# Designing an antibody Fv against the copper resistance protein CopZ

The target is copper resistance protein CopZ from Gemmatimonadota: MERITLKVSGMSCGHCVQAVRKAITAVEGATLEQLAIGSATVAYDPSRTTVGALIEAVGDAGYDAQEVT

The starting Fv, numbered sequentially along each chain: VH: EVQLVESGGGLVQPGGSLRLSCATSGFTLGDFLMSWVRQPPGKALEWLGFIRNEFDGSTTEYSASVKGRFSISRDNSQSILYLQMNTLRAEDSATYYCARARVGSRAMFYWGQGTSVTVSS VL: DIVMTQSPSSLAVSAGEKVTMSCKSSQSLFDSDLNQNNLAWYQQKPGQSPKLLIYWASTRRSGVPDRFTGSGSGTDFTLTINGVQAEDLAVYYCKQSYSGLTFGGGTKLELK

Predicted starting complex, target first:
């Protein structure tokens, strides 16, 4: 299990948070650990998924995500 | 699969009105930032406006070239995005596209095939 | 209003060559809150709808070949195609999204 924090742009309200939650929890091999306006912390199994797949899942919900170091 | 299909284009006289439709599928329309863009024959792309997702209040923003004449709306239950065009002019002749954007970058990741509008006497 | 200027308006190159094209904005597109430039590149092949290639100046959309590279910051941006292929025949548009949205006039790429 690895952990990453994504900066999620355009996430301005509680419903936006739920859309991002739904998107991340649908990715197999990923567990959403924290989610707040503008930020998501995700634990993932690198044998099952990637950071790129997480960013794409958030993008499919309508929001840009970027990796935070 | 995300699909966007525009319809309702055609020939209209100057000063007339026309409503374009964008039938959407593969996503919940009300959850997304949606845009209209046009392209006159042989010319550059021109952004017309946005409608924000329901969580941002479905508010709209328009380019100066169409503000006051065009309006964007949607019927989320039918998954149709609309562009109402009033007081049409010859320079409004173009192919009209709908697009789905991401909120942060405002980049348009999905585009329809376009519908043609000709404003001519 | 932000004016977007693309150059050249057209160019012709041989397959396999490196191509660069310019996009300049009348104002900085850098957003300090996002730490990103609000600049995207779109490809439009003949008879087709536009396709997004690059957003935030240098971020390739998933599935876009790595021969496409976006660079630049502030007011000066470049799209580079390293090893042009026949399917790259298109018009390329830059677009700002810092204040409203504005497309550039396009650069038409032709292959000899």
């Amino acid at each position: 299990m690895e952990r990453i924090t994504l900066k999620v742009s355009g996430m301005s309200c509680g419903h936006c948070v739920q859309a991002v939650r739904k998107a991340i929890t649908a990715v197999e091999g990923a567990t959403l650990e924290q989610l707040a306006i503008g930020s998501a912390t995700v634990a993932y199994d690198p044998s099952r998924t990637t950071v790129g797949a997480l960013i794409e899942a958030v993008g499919d919900a309508g929001y840009d995500a970027q990796e935070v170091t | 699969e995300v699909q966007l299909v525009e319809s309702g284009g055609g020939l209209v006289q100057p000063g007339g009105s026309l409503r374009l439709s964008c039938a959407t599928s593969g996503f919940t329309l009300g959850d997304f930032l949606m845009s209209w863009v046009r392209q006159p024959p042989g010319k550059a792309l021109e952004w017309l406006g946005f409608i924000r997702n329901e969580f941002d209040g479905s508010t709209t923003e328009y380019s100066a070239s169409v503000k006051g004449r065009f309006s964007i709306s949607r019927d989320n239950s039918q998954s149709i995005l609309y562009l109402q065009m009033n007081t049409l002019r010859a320079e409004d002749s173009a192919t009209y596209y709908c697009a789905r954007a991401r909120v942060g970058s405002r980049a348009m990741f999905y585009w329809g095939q376009g519908t043609s509008v000709t404003v001519s006497s | 209003d932000i004016v977007m200027t693309q150059s050249p308006s057209s160019l012709a190159v041989s397959a396999g060559e490196k191509v660069t094209m310019s996009c300049k904005s009348s104002q900085s597109l850098f957003d300090s809150d996002l730490n990103q430039n609000n600049l995207a590149w779109y490809q439009q092949k003949p008879g087709q709808s536009p396709k997004l290639l690059i957003y935030w100046a240098s971020t390739r959309r998933s599935g876009v070949p790595d021969r496409f590279t976006g660079s630049g910051s502030g007011t000066d941006f470049t799209l580079t195609i390293n090893g042009v292929q026949a399917e790259d025949l298109a018009v390329y548009y830059c677009k700002q999204s810092y204040s409203g949205l504005t497309f550039g006039g396009g650069t038409k790429l032709e292959l000899k």

All structures and binding changes described here are computational predictions, not experimental observations.

## Heavy-chain CDR-H2 and CDR-H3

What does heavy-chain Phe55Ala + Arg100Ser do to the starting design, our first baseline?

Result: Predicted binding is weaker, so the baseline stays. Phe55, in CDR-H2, rests against the target's Cys13, His15 and Cys16, whereas alanine hardly reaches this patch. In CDR-H3, serine loses Arg100's faint contact with target Gly59 and Asp60. Heavy-chain Arg102 also trades its salt bridge with target Asp64 for a hydrogen bond to the Gly59 backbone. Either substitution could be responsible.

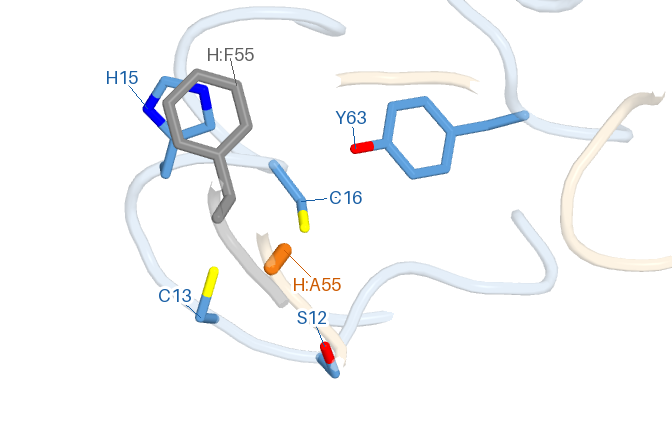
Heavy-chain Phe55Ala near target Cys13, His15 and Cys16, with the old side chain gray, the new one orange and target residues blue. These views use one predicted model apiece and draw its polar contacts as dashes; the text follows the consensus of the predictions, so the two can differ.

How does heavy-chain Val103Ala, in CDR-H3, compare?

Result: The modelled interface improves, and this design becomes the baseline. Alanine keeps valine's contact with target Gly10 and its backbone-to-backbone hydrogen bond with Gly62, while heavy-chain Arg102 takes over the packing against Tyr63. A smaller side chain may sit more comfortably against these target loops. That explanation is tentative, since other contacts disappear, including Arg102's salt bridge with Asp64.

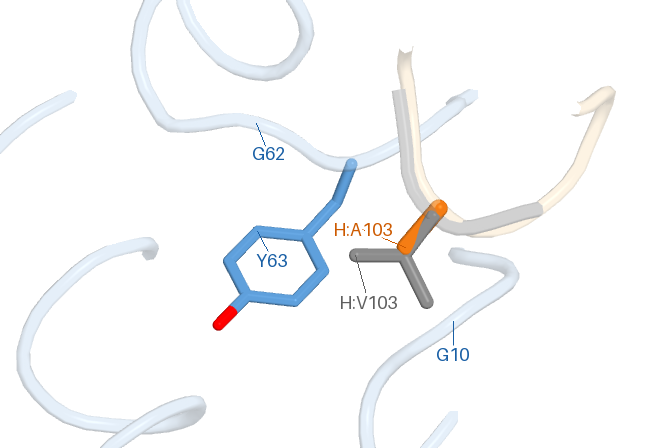
Heavy-chain Val103Ala with target Gly10, Gly62 and Tyr63.

What happens next door, with heavy-chain Arg102Glu?

Result: The substitution is predicted to impair binding severely and is dropped. Arginine lies along target Gly59, Gly62, Tyr63 and Asp64; with glutamate, the complex cannot be placed reliably. Target Glu56, Asp60 and Asp64 make this surface acidic, so charge repulsion is a likely cause.

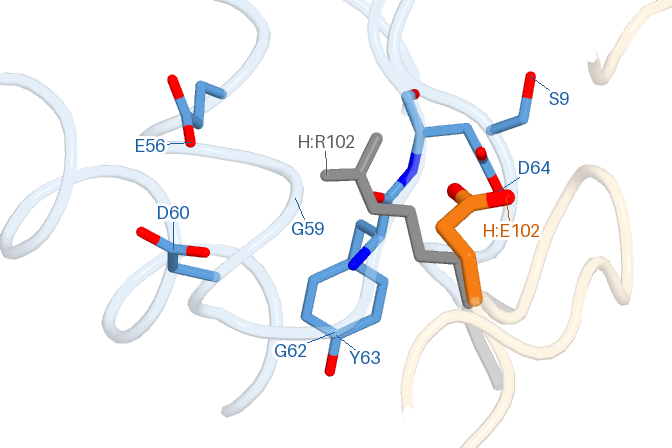
Heavy-chain Arg102Glu, overlaid on the baseline pose, with target Glu56, Gly59, Asp60, Gly62, Tyr63 and Asp64.

What is the effect of heavy-chain Arg100Leu?

Result: The modelled interface deteriorates, and Arg100 stays. Arginine only grazes target Gly59 and Asp60, and leucine makes no lasting contact, though heavy-chain Arg102 gains a hydrogen bond to the Gly59 backbone. Such small changes explain little. Arg100's positive charge may complement the acidic surface from a distance.

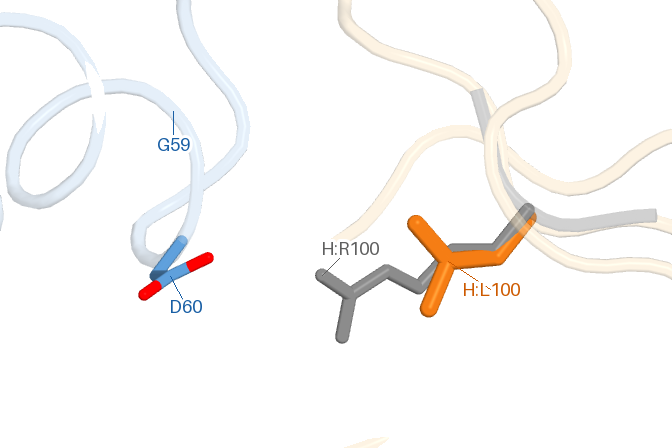
Heavy-chain Arg100Leu with target Gly59 and Asp60.

How does heavy-chain Arg100Ser + Tyr110Phe fare?

Result: This pair brings a large predicted loss and is set aside. Both original CDR-H3 residues brush target Asp60, and neither replacement holds a contact. Elsewhere in the heavy chain, Ala103 leaves target Gly10 while Phe55 regains Cys16. Removing a charge and a hydroxyl near Asp60 may be costly, but the contacts do not account for the size of the loss.

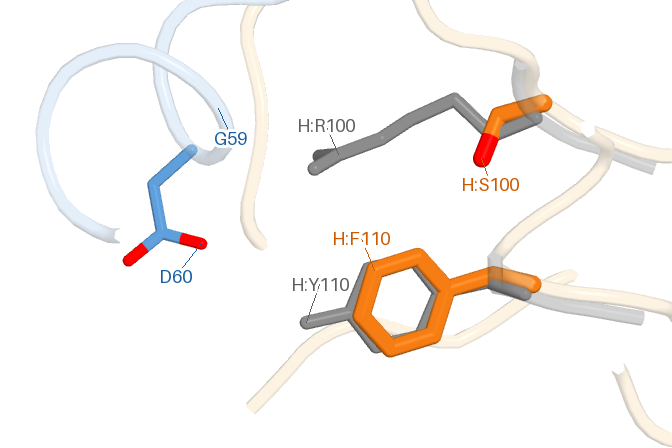
Heavy-chain Arg100Ser + Tyr110Phe with target Gly59 and Asp60.

## Light-chain CDR-L2 and the heavy-chain loops

What does light-chain Ser62His do in CDR-L2?

Result: Histidine is predicted to be tolerated, with no clear change, so the baseline keeps serine. The larger side chain packs against Glu56 on a target helix, which serine only skims. An added contact does not necessarily strengthen predicted binding.

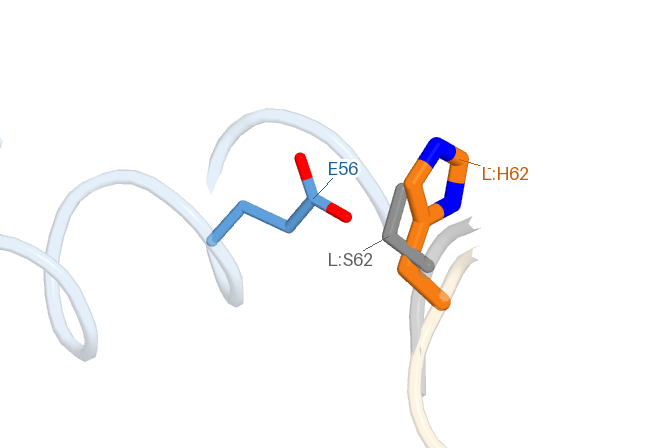
Light-chain Ser62His with target Glu56.

How does the interface respond to heavy-chain Ser105Tyr, in CDR-H3?

Result: Predicted binding is far weaker, and serine is retained. Ser105 hydrogen-bonds to target Asp64 through both backbone and side-chain interactions, while the tyrosine design has no dependable pose. Tyrosine also has a hydroxyl, but its ring probably holds that group too far out and crowds the site.

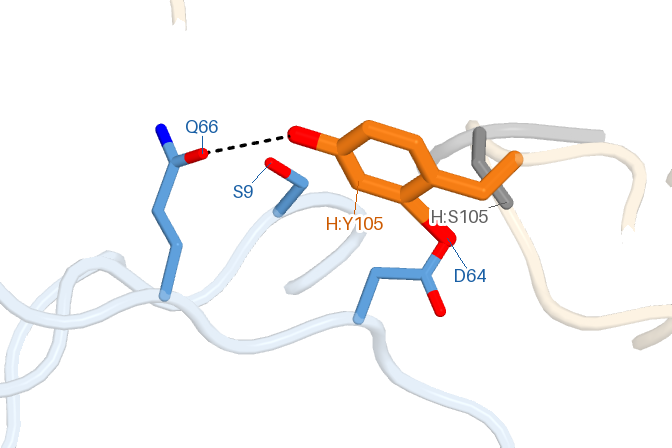
Heavy-chain Ser105Tyr with target Ser9, Asp64 and Gln66.

What about heavy-chain Phe32Met, in CDR-H1?

Result: Methionine is predicted to be advantageous and joins Ala103 in the baseline. Phenylalanine covers target Asp60, Ala61 and Gly62 at the end of a helix; methionine keeps Ala61 and Gly62 but leaves Asp60. A flexible nonpolar chain may fit these small residues without pressing a ring against a carboxylate. The predicted gain comes despite light-chain Leu34 losing a backbone hydrogen bond to target Gln66.

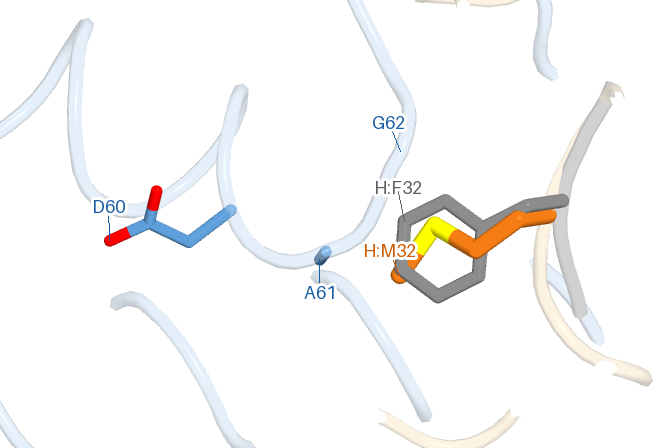
Heavy-chain Phe32Met with target Asp60, Ala61 and Gly62.

What follows from heavy-chain Phe55Tyr?

Result: Predicted binding is essentially unchanged, and phenylalanine stays. Tyrosine keeps the packing against target His15 but loses Cys13 and Cys16. This suggests that an aromatic ring against His15 may provide much of what this CDR-H2 position contributes.

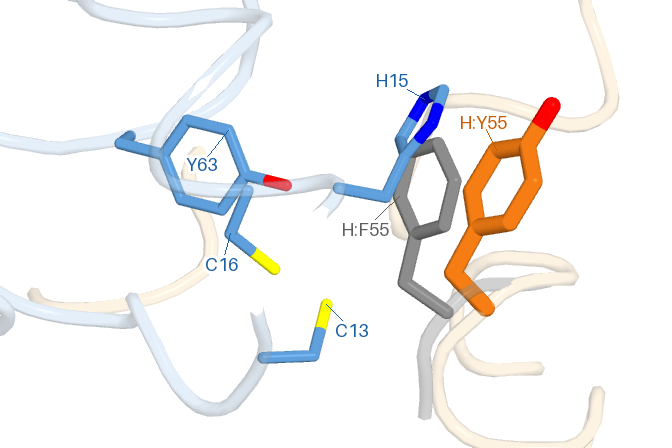
Heavy-chain Phe55Tyr with target Cys13, His15, Cys16 and Tyr63.

How does heavy-chain Ser105Tyr behave now that the baseline carries Met32?

Result: It is again predicted to be highly damaging and is discarded. Serine's hydrogen bonds to target Asp64 give way to an uncertain pose, as before. The problem therefore seems local to position 105.

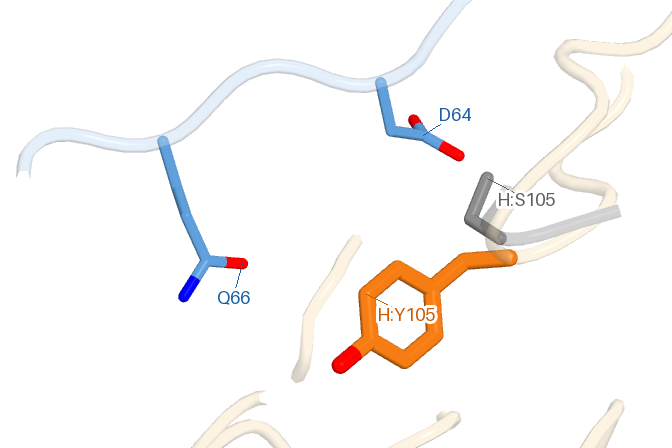
Heavy-chain Ser105Tyr with target Asp64 and Gln66.

And heavy-chain Ser105Ile?

Result: The modelled interface deteriorates sharply, so Ser105 remains. No reliable pose emerges with isoleucine, which is branched and has no hydroxyl to offer target Asp64. Together with the tyrosine designs, this suggests that the site needs a small side chain, probably one that can donate a hydrogen bond.

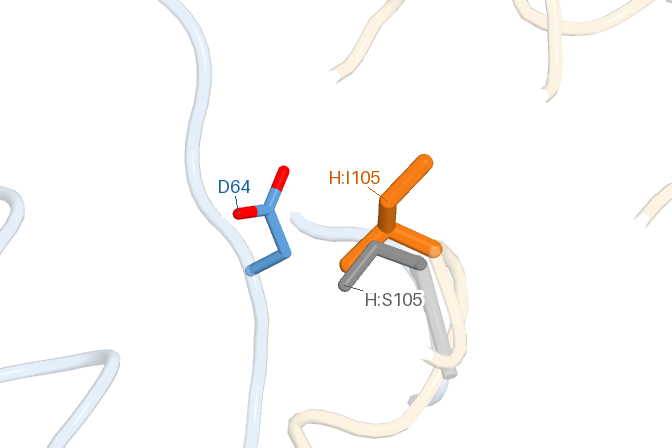
Heavy-chain Ser105Ile with target Asp64.

What comes of heavy-chain Arg102Glu + light-chain Ser62Thr?

Result: Predicted binding is much weaker, and neither substitution is kept. In this baseline, Arg102 forms a salt bridge with target Glu56 and lies along Gly59, Gly62, Tyr63 and Asp64, while Ser62 also contacts Glu56. The new design has no trustworthy pose. Arg102Glu alone had a similar effect earlier, so it is the likely cause, and little can be learned about threonine.

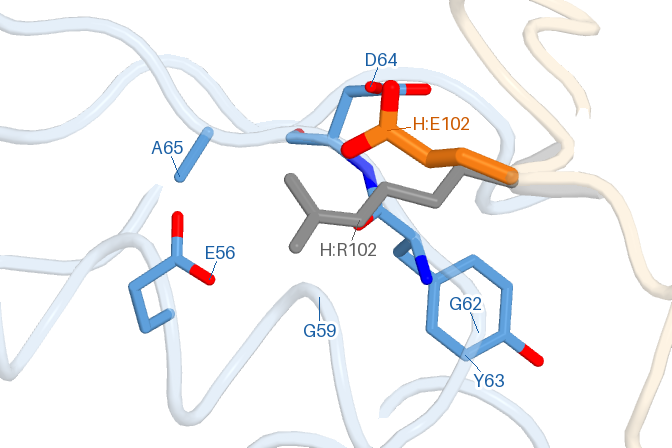
Heavy-chain Arg102Glu, overlaid on the baseline pose, with target Glu56, Gly59, Gly62, Tyr63 and Asp64.

## CDR-H3 and the light-chain loops at the target's strands

How does heavy-chain Gly104Gln + light-chain Leu34Ile perform?

Result: The pair is predicted to improve binding, and both enter the baseline. In CDR-H3, glutamine preserves glycine's backbone hydrogen bond to target Asp64 and adds packing against Ser9 and Asp64. In CDR-L1, leucine only brushes target Lys7, Ser9 and Gln66, whereas isoleucine packs against Lys7 and makes a backbone hydrogen bond with Gln66.

Light-chain Trp56 also gains target Ala65, while heavy-chain Arg102 loses Tyr63 and light-chain Gln36 loses Gln66. Closer coverage of the target's strands plausibly helps, but neither substitution can be credited alone.

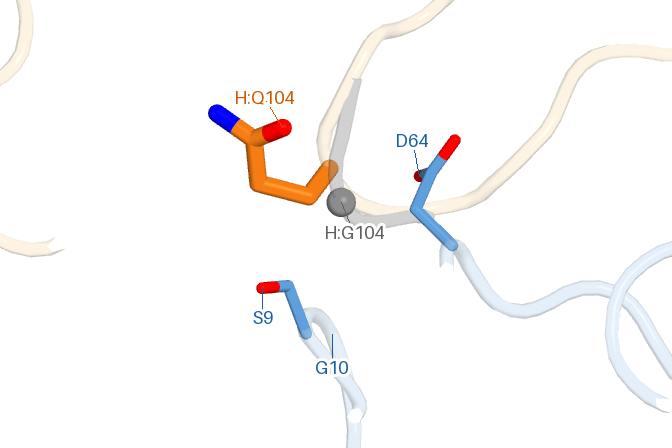
Heavy-chain Gly104Gln with target Ser9, Gly10 and Asp64.

What does heavy-chain Arg102Asp do?

Result: Aspartate produces a large predicted loss and is not adopted. Arginine here rests against target Gly59 and Asp64, and without it the pose becomes uncertain. As with glutamate, a negative charge facing an acidic surface is the probable reason, perhaps compounded by the shorter reach.

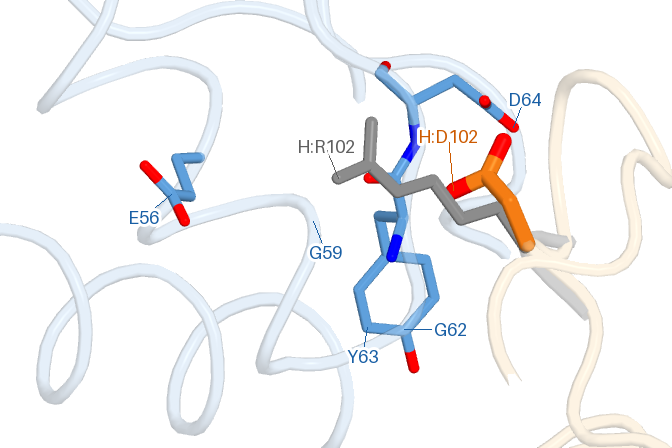
Heavy-chain Arg102Asp, overlaid on the baseline pose, with target Glu56, Gly59, Gly62, Tyr63 and Asp64.

What is the outcome of light-chain Trp56Asn, in CDR-L2?

Result: Asparagine is predicted to impair binding greatly, so tryptophan stays. The broad indole ring spans target Asp64, Ala65 and Gln66, while asparagine makes no persistent contact. Heavy-chain Arg100 gains a salt bridge with target Asp60, but this apparently cannot make up for the lost packing.

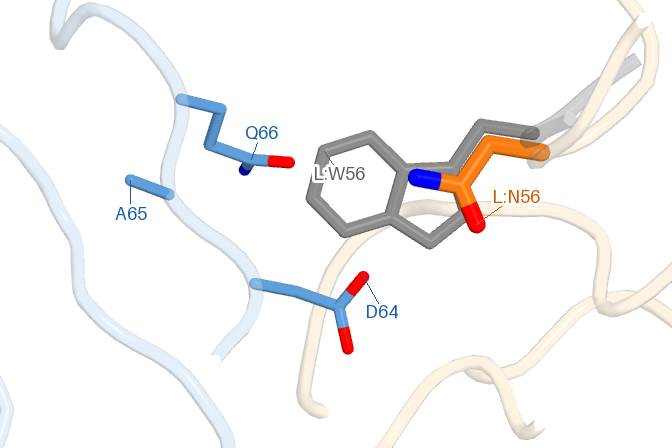
Light-chain Trp56Asn with target Asp64, Ala65 and Gln66.

## The whole interface

The best design carries heavy-chain Phe32Met + Val103Ala + Gly104Gln and light-chain Leu34Ile. Its interface is modelled with confidence, and its predicted binding is far stronger than the starting design's.

Its sequence is: VH: EVQLVESGGGLVQPGGSLRLSCATSGFTLGDMLMSWVRQPPGKALEWLGFIRNEFDGSTTEYSASVKGRFSISRDNSQSILYLQMNTLRAEDSATYYCARARAQSRAMFYWGQGTSVTVSS VL: DIVMTQSPSSLAVSAGEKVTMSCKSSQSLFDSDINQNNLAWYQQKPGQSPKLLIYWASTRRSGVPDRFTGSGSGTDFTLTINGVQAEDLAVYYCKQSYSGLTFGGGTKLELK

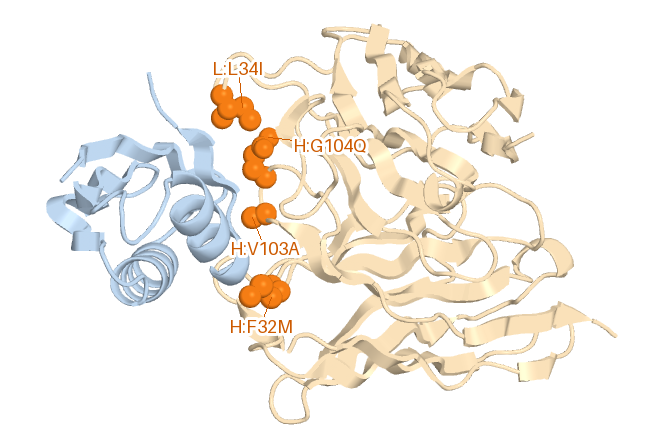
The final complex, with the target pale blue, the binder pale orange and the side chains that differ from the start as orange spheres.

The predictions favor a binder that grips the target from Gly59 to Gln66, with Asp64 at the center. Heavy-chain CDR-H3 does much of this work, with arginine at 102 facing the acidic surface, a small residue at 103 beside the Gly62 backbone, and serine at 105 hydrogen-bonding to Asp64. Arginine is also preferred at 100, despite its slight contact.

Around this core, the predictions favor light-chain Trp56 across target Asp64 to Gln66, and flexible, nonpolar heavy-chain Met32 against Ala61 and Gly62. Heavy-chain Gln104 and light-chain Ile34, supported only as a pair, extend coverage to target Ser9 and Lys7. Either phenylalanine or tyrosine suits heavy-chain 55 beside target His15. Heavy-chain Asp56 hydrogen-bonds to target Ser12, although its importance is untested.

The changes predicted to be most worth avoiding are an acidic residue at heavy-chain 102, a bulky one at 105, the combined loss of Arg100 and the Tyr110 hydroxyl, and a small polar replacement for light-chain Trp56.